Interviewer: A lone tryptophan sits in a loop of this target, a FeoA family protein from Eggerthellaceae. The binder is a nanobody.

Target: MKLSDARTGSAHTITACHASGPARARLDSLGLVVGERVDVLSSSWAGLILEIKGSRLALCKAVADTMEVSA

Starting nanobody: QVQLQESGGGLVQAGGSLRLSCAVSGSISDIGITGWYRQAPGKQREFVASIDDDGSTYYRDSVKGRFTISRDNAKNTVYLQMNSLKPEDTAVYYCNAFRDAVLLSGGQFGYWGQGTQVTVSS

Here is the predicted structure of the unmutated complex.
Amino acid sequence: MKLSDARTGSAHTITACHASGPARARLDSLGLVVGERVDVLSSSWAGLILEIKGSRLALCKAVADTMEVSA
Amino acid sequence: QVQLQESGGGLVQAGGSLRLSCAVSGSISDIGITGWYRQAPGKQREFVASIDDDGSTYYRDSVKGRFTISRDNAKNTVYLQMNSLKPEDTAVYYCNAFRDAVLLSGGQFGYWGQGTQVTVSS
Repeated sequence: MKLSDARTGSAHTITACHASGPARARLDSLGLVVGERVDVLSSSWAGLILEIKGSRLALCKAVADTMEVSA
Repeated sequence: QVQLQESGGGLVQAGGSLRLSCAVSGSISDIGITGWYRQAPGKQREFVASIDDDGSTYYRDSVKGRFTISRDNAKNTVYLQMNSLKPEDTAVYYCNAFRDAVLLSGGQFGYWGQGTQVTVSS
């Protein structure tokens, strides 16, 4: 499923990332890589707030659409 | 920092057209999505349209087929072509942008312009 469709309070594992270039490098530096677990703290029109390895980050919908997660 | 400057608003008769522009400047390399929201008097701000880095576009259902969002990358400018305007489209239109990803401790995620008034008379 796409990360952009994940519901508030859900937890998932990243299964694919289709971003490229600088966006991909930024996701990598934040730890948003295949095999990593993410907790979705909130989902709204502005984007998602995620928790990964104890850090919280904001991710816009467009970038969340490039990421696939386990159901 | 990111600066957004809207232009192109005004008064138009129902059935008419307007083209809004949003010039985007500053540290823009990691902007993931740019778009338009609107707010009519007494109503909550609502999504209108957005365009992401790869050119994918998204629209509020009530404007699909009438409004077109586009981007000129050479000018770093996002446009909203508004056709077949109706009185219910009357609002202040705000340009906005979101960064692709940020640590919550590490910077500003979203940016807003000052808004431009669109008035559609019957």

What surrounds that tryptophan?

Designer: The target's Trp45 adjoins a site built from two strands and two helices. The nanobody's CDR3 loop pairs with the Arg56 to Cys60 strand through backbone hydrogen bonds. Numbering is sequential along each chain. All structures and binding verdicts here come from computation, not measurement.

Interviewer: We compare each mutant with its parent, the best design so far. What does tyrosine in place of Gly110 do?

Designer: Predicted affinity rises. This CDR3 glycine has no steady contact, whereas the tyrosine lies against the target's Trp45 and Ala46, probably covering exposed nonpolar surface. This becomes the parent.

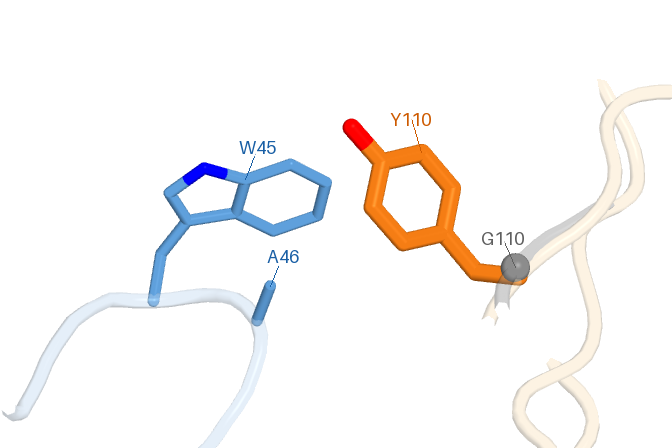
Tyrosine in place of Gly110 beside Trp45 and Ala46, with the old residue gray, the new orange and the target blue. The close-ups each come from a single predicted structure, whose polar contacts are dashed; the description keeps to bonds found in a majority of the models.

Interviewer: And arginine in place of Leu103, with tryptophan in place of Phe109, both in CDR3?

Designer: That ranks worse. Arginine keeps leucine's contacts with the target's Leu30 and Leu57, adding hydrogen bonds to Ser55 and the Ser29 backbone. Tryptophan gains Ala46, Gly47 and Ile49 but leaves Cys60. The binder's Tyr110 loses its contacts, which may outweigh those gains.

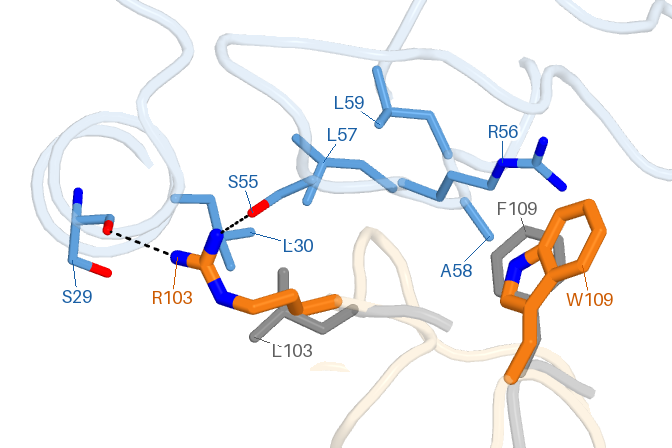
Arg103 and Trp109 near the target's Ser29, Leu30 and Ser55 to Leu59.

Interviewer: What about valine in place of both Phe98 and Ala101 in CDR3?

Designer: It is expected to be a much stronger binder. Ala101 only grazes the target, while Val101 nestles against Leu27, Leu30 and Leu59, plausibly filling a hydrophobic hollow. Position 98 trades Trp45 and Ala46 for Cys60. Credit can't be divided, and both mutations carry forward.

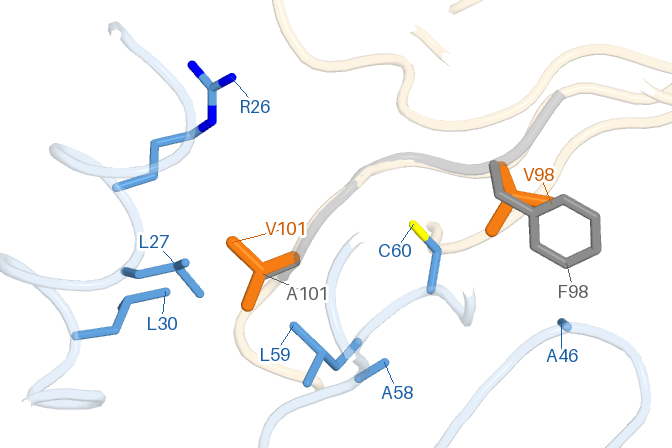
Val98 and Val101 with the target's Leu27, Leu30, Leu59 and Cys60.

Interviewer: Histidine in place of Val98, plus tyrosine in place of Leu104?

Designer: Predicted affinity falls sharply, and no reliable complex emerges. In the parent, CDR3's Leu104 touches the target's Ile49, Arg56, Leu57 and Ala58, and bonds backbone to backbone with Arg56. A ring might crowd that pairing, though histidine could also be responsible.

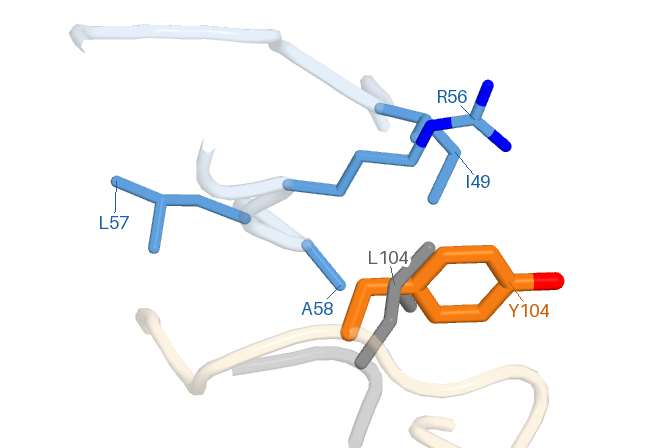
Tyr104 with the target's Ile49 and Arg56 to Ala58.

Interviewer: Tryptophan in place of Phe109, alone?

Designer: It ranks about the same, so the parent stays. The larger ring exchanges the target's Cys60 for Ile49 and keeps the other contacts. That hints that Arg103 caused the earlier setback, although the parent differs.

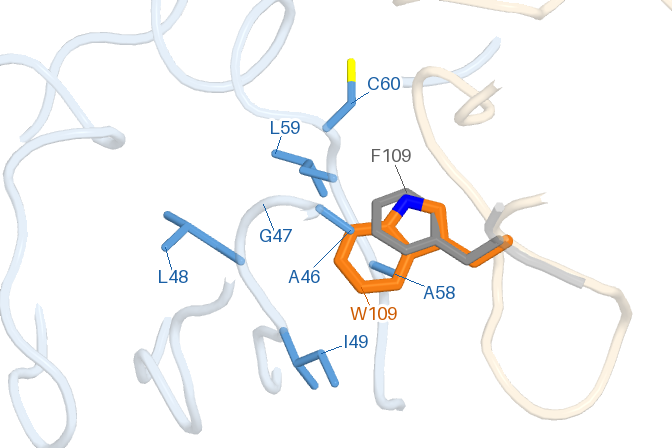
Trp109 beside the target's Ala46 to Ile49 and Ala58 to Cys60.

Interviewer: Glutamate in place of Val101?

Designer: It is a far poorer predicted binder, with no dependable placement. Valine sits among three target leucines, where burying a charge is probably costly.

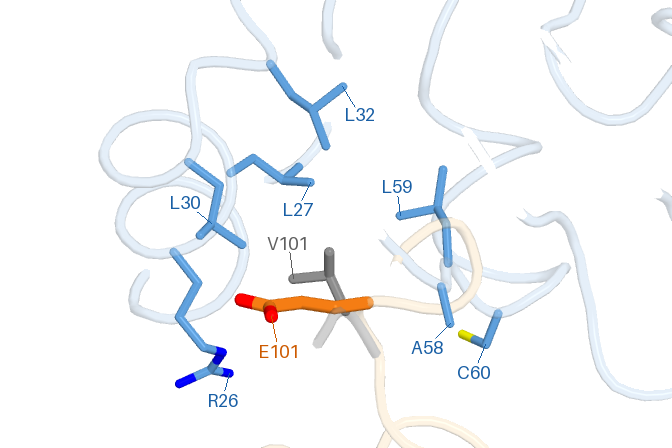
Glu101, overlaid on the parent's pose, near the target's Leu27, Leu30 and Leu59.

Interviewer: Asparagine in place of Leu104, with isoleucine in place of Tyr110?

Designer: This is expected to hurt badly. The binding position becomes uncertain, but the pair removes both a hydrophobic side chain from the target's strands and a ring from beside Trp45. Either could matter.

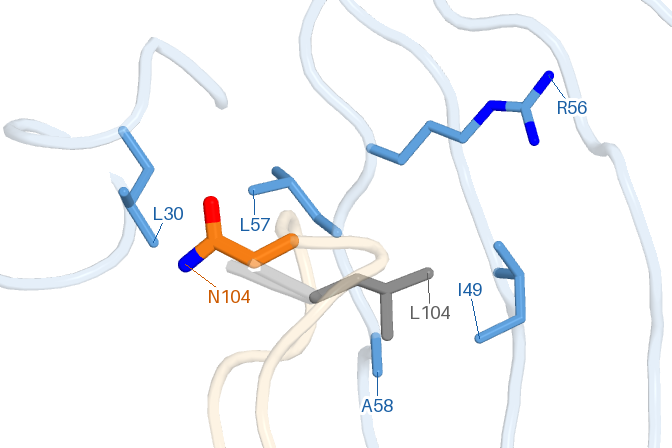
Asn104, overlaid on the parent's pose, near the target's Ile49 and Arg56 to Ala58.

Interviewer: Threonine in place of Val98, and glutamine in place of Leu104?

Designer: The mutant ranks far worse and has no trustworthy pose. Both mutations put polar groups where the parent has hydrocarbon, against the target's Cys60 and Ile49 respectively, perhaps shedding water without finding partners.

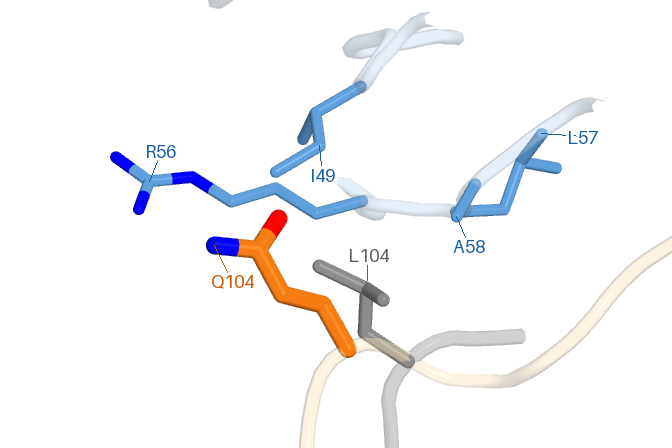
Gln104 with the target's Ile49 and Arg56 to Ala58.

Interviewer: Leucine in place of CDR1's Ile33, with tryptophan in place of Val101?

Designer: It is expected to be a much weaker binder. Leu33 keeps the target's Cys60 but loses Ala62. Trp101 gains Arg26 and retains Leu30 and Leu59, but loses Leu27, suggesting it is too bulky to sit as valine does.

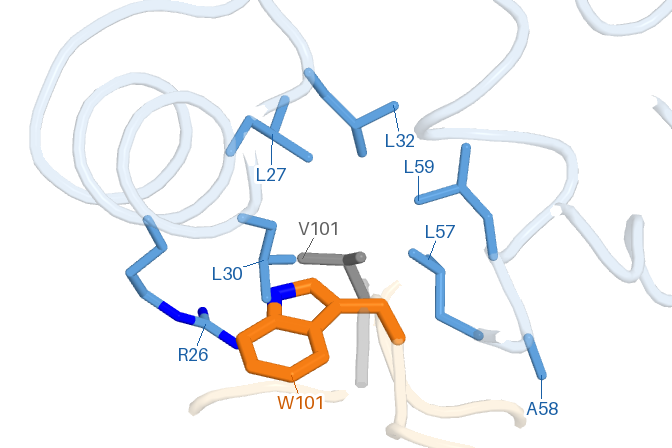
Trp101 among the target's Arg26, Leu27, Leu30 and Leu59.

Interviewer: Tryptophan in place of CDR2's Asp52, and glutamine in place of CDR3's Asp100?

Designer: Predicted affinity rises. Asp52 touches only the target's Ala62, while tryptophan spreads along that helix over Lys61, Ala62 and Asp65. Gln100 swaps a salt bridge to Arg26 for a hydrogen bond, keeps the backbone bond to Cys60 and adds Val63. Broader packing may explain the gain, and both mutations join the parent.

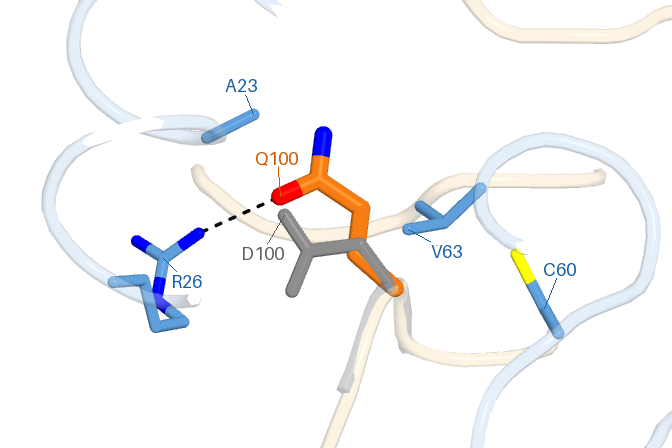
Gln100 with the target's Ala23, Arg26, Cys60 and Val63.

Interviewer: Arginine in place of both CDR1's Gly32 and Leu103?

Designer: That ranks far worse, without a credible complex. Gly32 skims the target's Cys60 and Ala62, and Leu103 rests on Leu57. Long, charged side chains may suit neither spot.

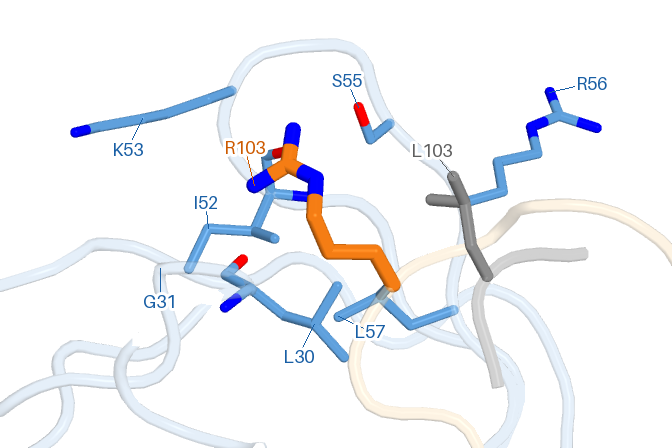
Arg103, overlaid on the parent's pose, near the target's Leu30 and Ser55 to Leu57.

Interviewer: Tyrosine in place of Asp30, in CDR1?

Designer: Predicted affinity falls steeply. Aspartate lies against the target's Arg26, while tyrosine finds no lasting partner. The binder's Val101 also loses Leu27, and Leu104 loses Ala58. The negative charge near Arg26 may help seat the nanobody.

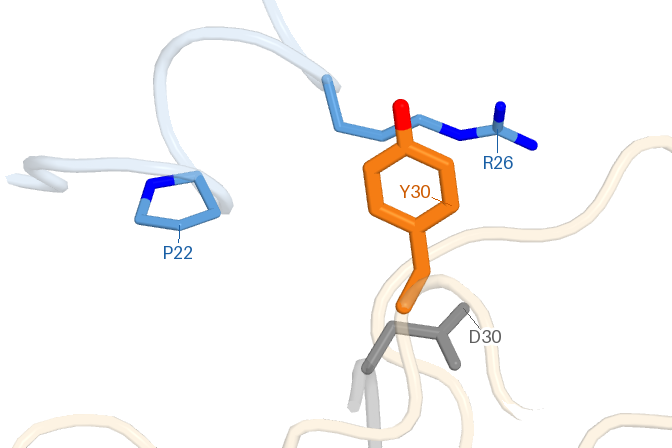
Tyr30 with the target's Pro22 and Arg26.

Interviewer: Tyrosine in place of Val101, with asparagine in place of its neighbor Val102?

Designer: It is a much poorer predicted binder, with no settled pose. Tyrosine may overfill the leucine hollow. Val102 bonds to the target's Ala58 through its backbone, and asparagine, which favors strands less, might loosen that pairing.

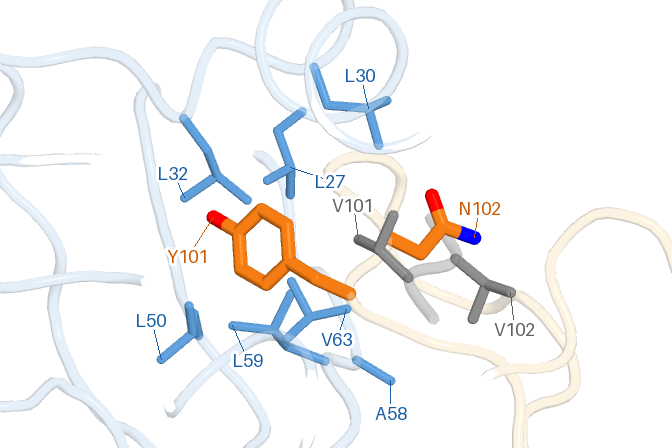
Tyr101 and Asn102, overlaid on the parent's pose, near the target's Leu27, Leu30, Ala58 and Leu59.

Interviewer: Glutamine in place of Asn96, with tyrosine in place of Leu104?

Designer: The pair is expected to hurt greatly, and the placement is unreliable. Asn96, at the base of CDR3, touches the target's Trp45 in the parent. Tyr104 recurs with a different partner, casting suspicion on it without isolating it.

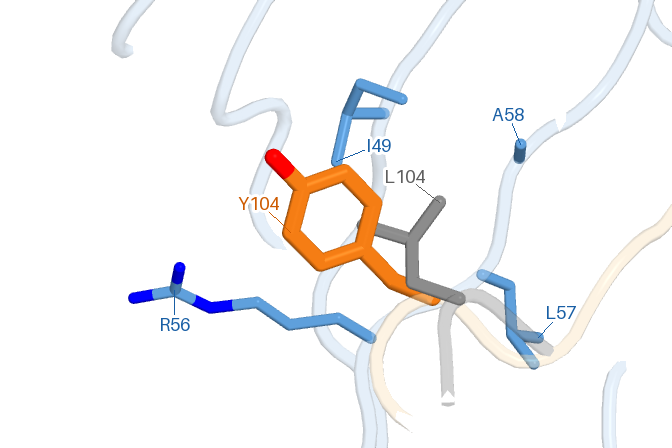
Tyr104 beside the target's Ile49 and Arg56 to Ala58.

Interviewer: Phenylalanine in place of Leu104, and methionine in place of Phe109?

Designer: It ranks far worse, with no convincing arrangement. Both stay hydrophobic, so shape may matter: leucine's branch against the target's Ile49, or phenylalanine's flat ring across Ala46 and Ala58 to Cys60.

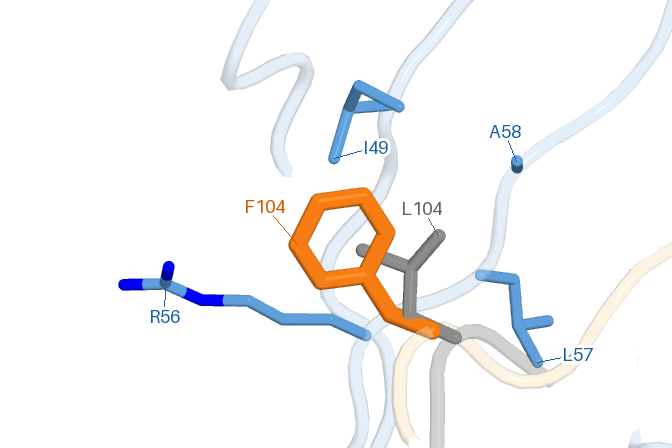
Phe104 with the target's Ile49 and Arg56 to Ala58.

Interviewer: Glutamine in place of Asp30, with isoleucine in place of Gln100?

Designer: A much weaker binder is expected, and its pose is uncertain. The target's Arg26 probably suffers twice, losing a neighboring negative charge and a hydrogen-bonding side chain.

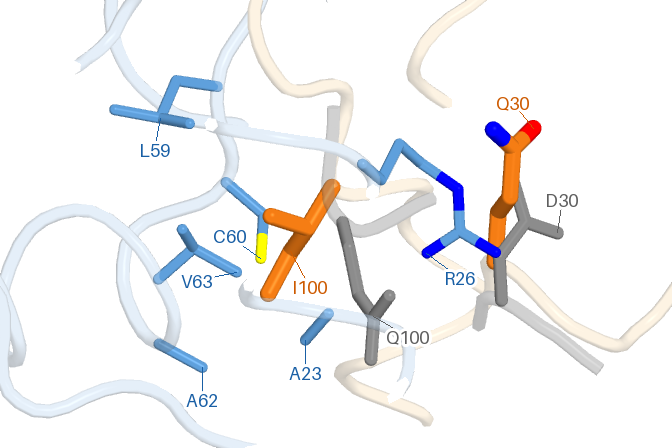
Gln30 and Ile100, overlaid on the parent's pose, near the target's Arg26, Cys60 and Val63.

Interviewer: Leucine in place of Asn96, and proline in place of Tyr110?

Designer: Predicted affinity falls a long way, leaving no reliable structure to inspect. Both original residues touch the target's Trp45, and proline may also distort CDR3's backbone.

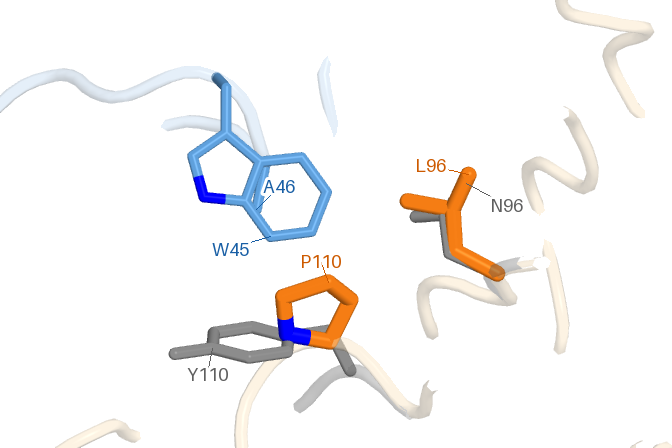
Leu96 and Pro110, overlaid on the parent's pose, by the target's Trp45 and Ala46.

Interviewer: Valine in place of Trp52, with tryptophan in place of Tyr110?

Designer: This ranks far worse. Valine keeps only the target's Ala62, giving up Lys61 and Asp65. Trp110 holds Trp45 and adds Ala46, though the binder's Asn96 loses Trp45. Reduced helix coverage is a plausible cause, but isn't isolated.

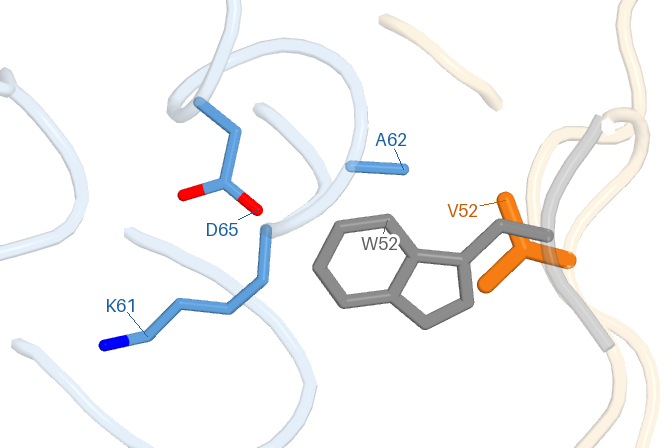
Val52 with the target's Lys61, Ala62 and Asp65.

Interviewer: Which design comes out best?

Designer: The one carrying Trp52, Val98, Gln100, Val101 and Tyr110. It ranks far better than the start, and its interface is confidently predicted.

Final nanobody: QVQLQESGGGLVQAGGSLRLSCAVSGSISDIGITGWYRQAPGKQREFVASIWDDGSTYYRDSVKGRFTISRDNAKNTVYLQMNSLKPEDTAVYYCNAVRQVVLLSGGQFYYWGQGTQVTVSS

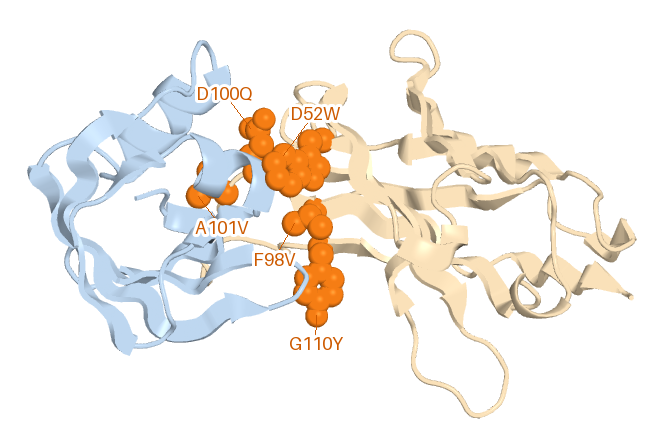
The final complex, with the target pale blue, the binder pale orange and the changed side chains as orange spheres.

Interviewer: What does this target want from a binder?

Designer: The predictions favor a CDR3 whose positions 100, 102 and 104 pair with the backbone of the target's Cys60, Ala58 and Arg56. Around that, they favor compact hydrophobic side chains: valine at 101 in the leucine hollow, valine at 98, and leucine at 103 and 104. Aromatic rings suit the binder's 109 over the strands, 110 against the target's Trp45, and 52 along the Lys61 helix. The target's Arg26 appears to want aspartate at 30 and a hydrogen-bonding partner at 100.

They argue against charge or bulk at 101, losing Asp30, arginine at 103 and replacing Leu104. Much of that evidence, including everything at 103 and 104, comes from paired mutations, so individual blame remains an inference.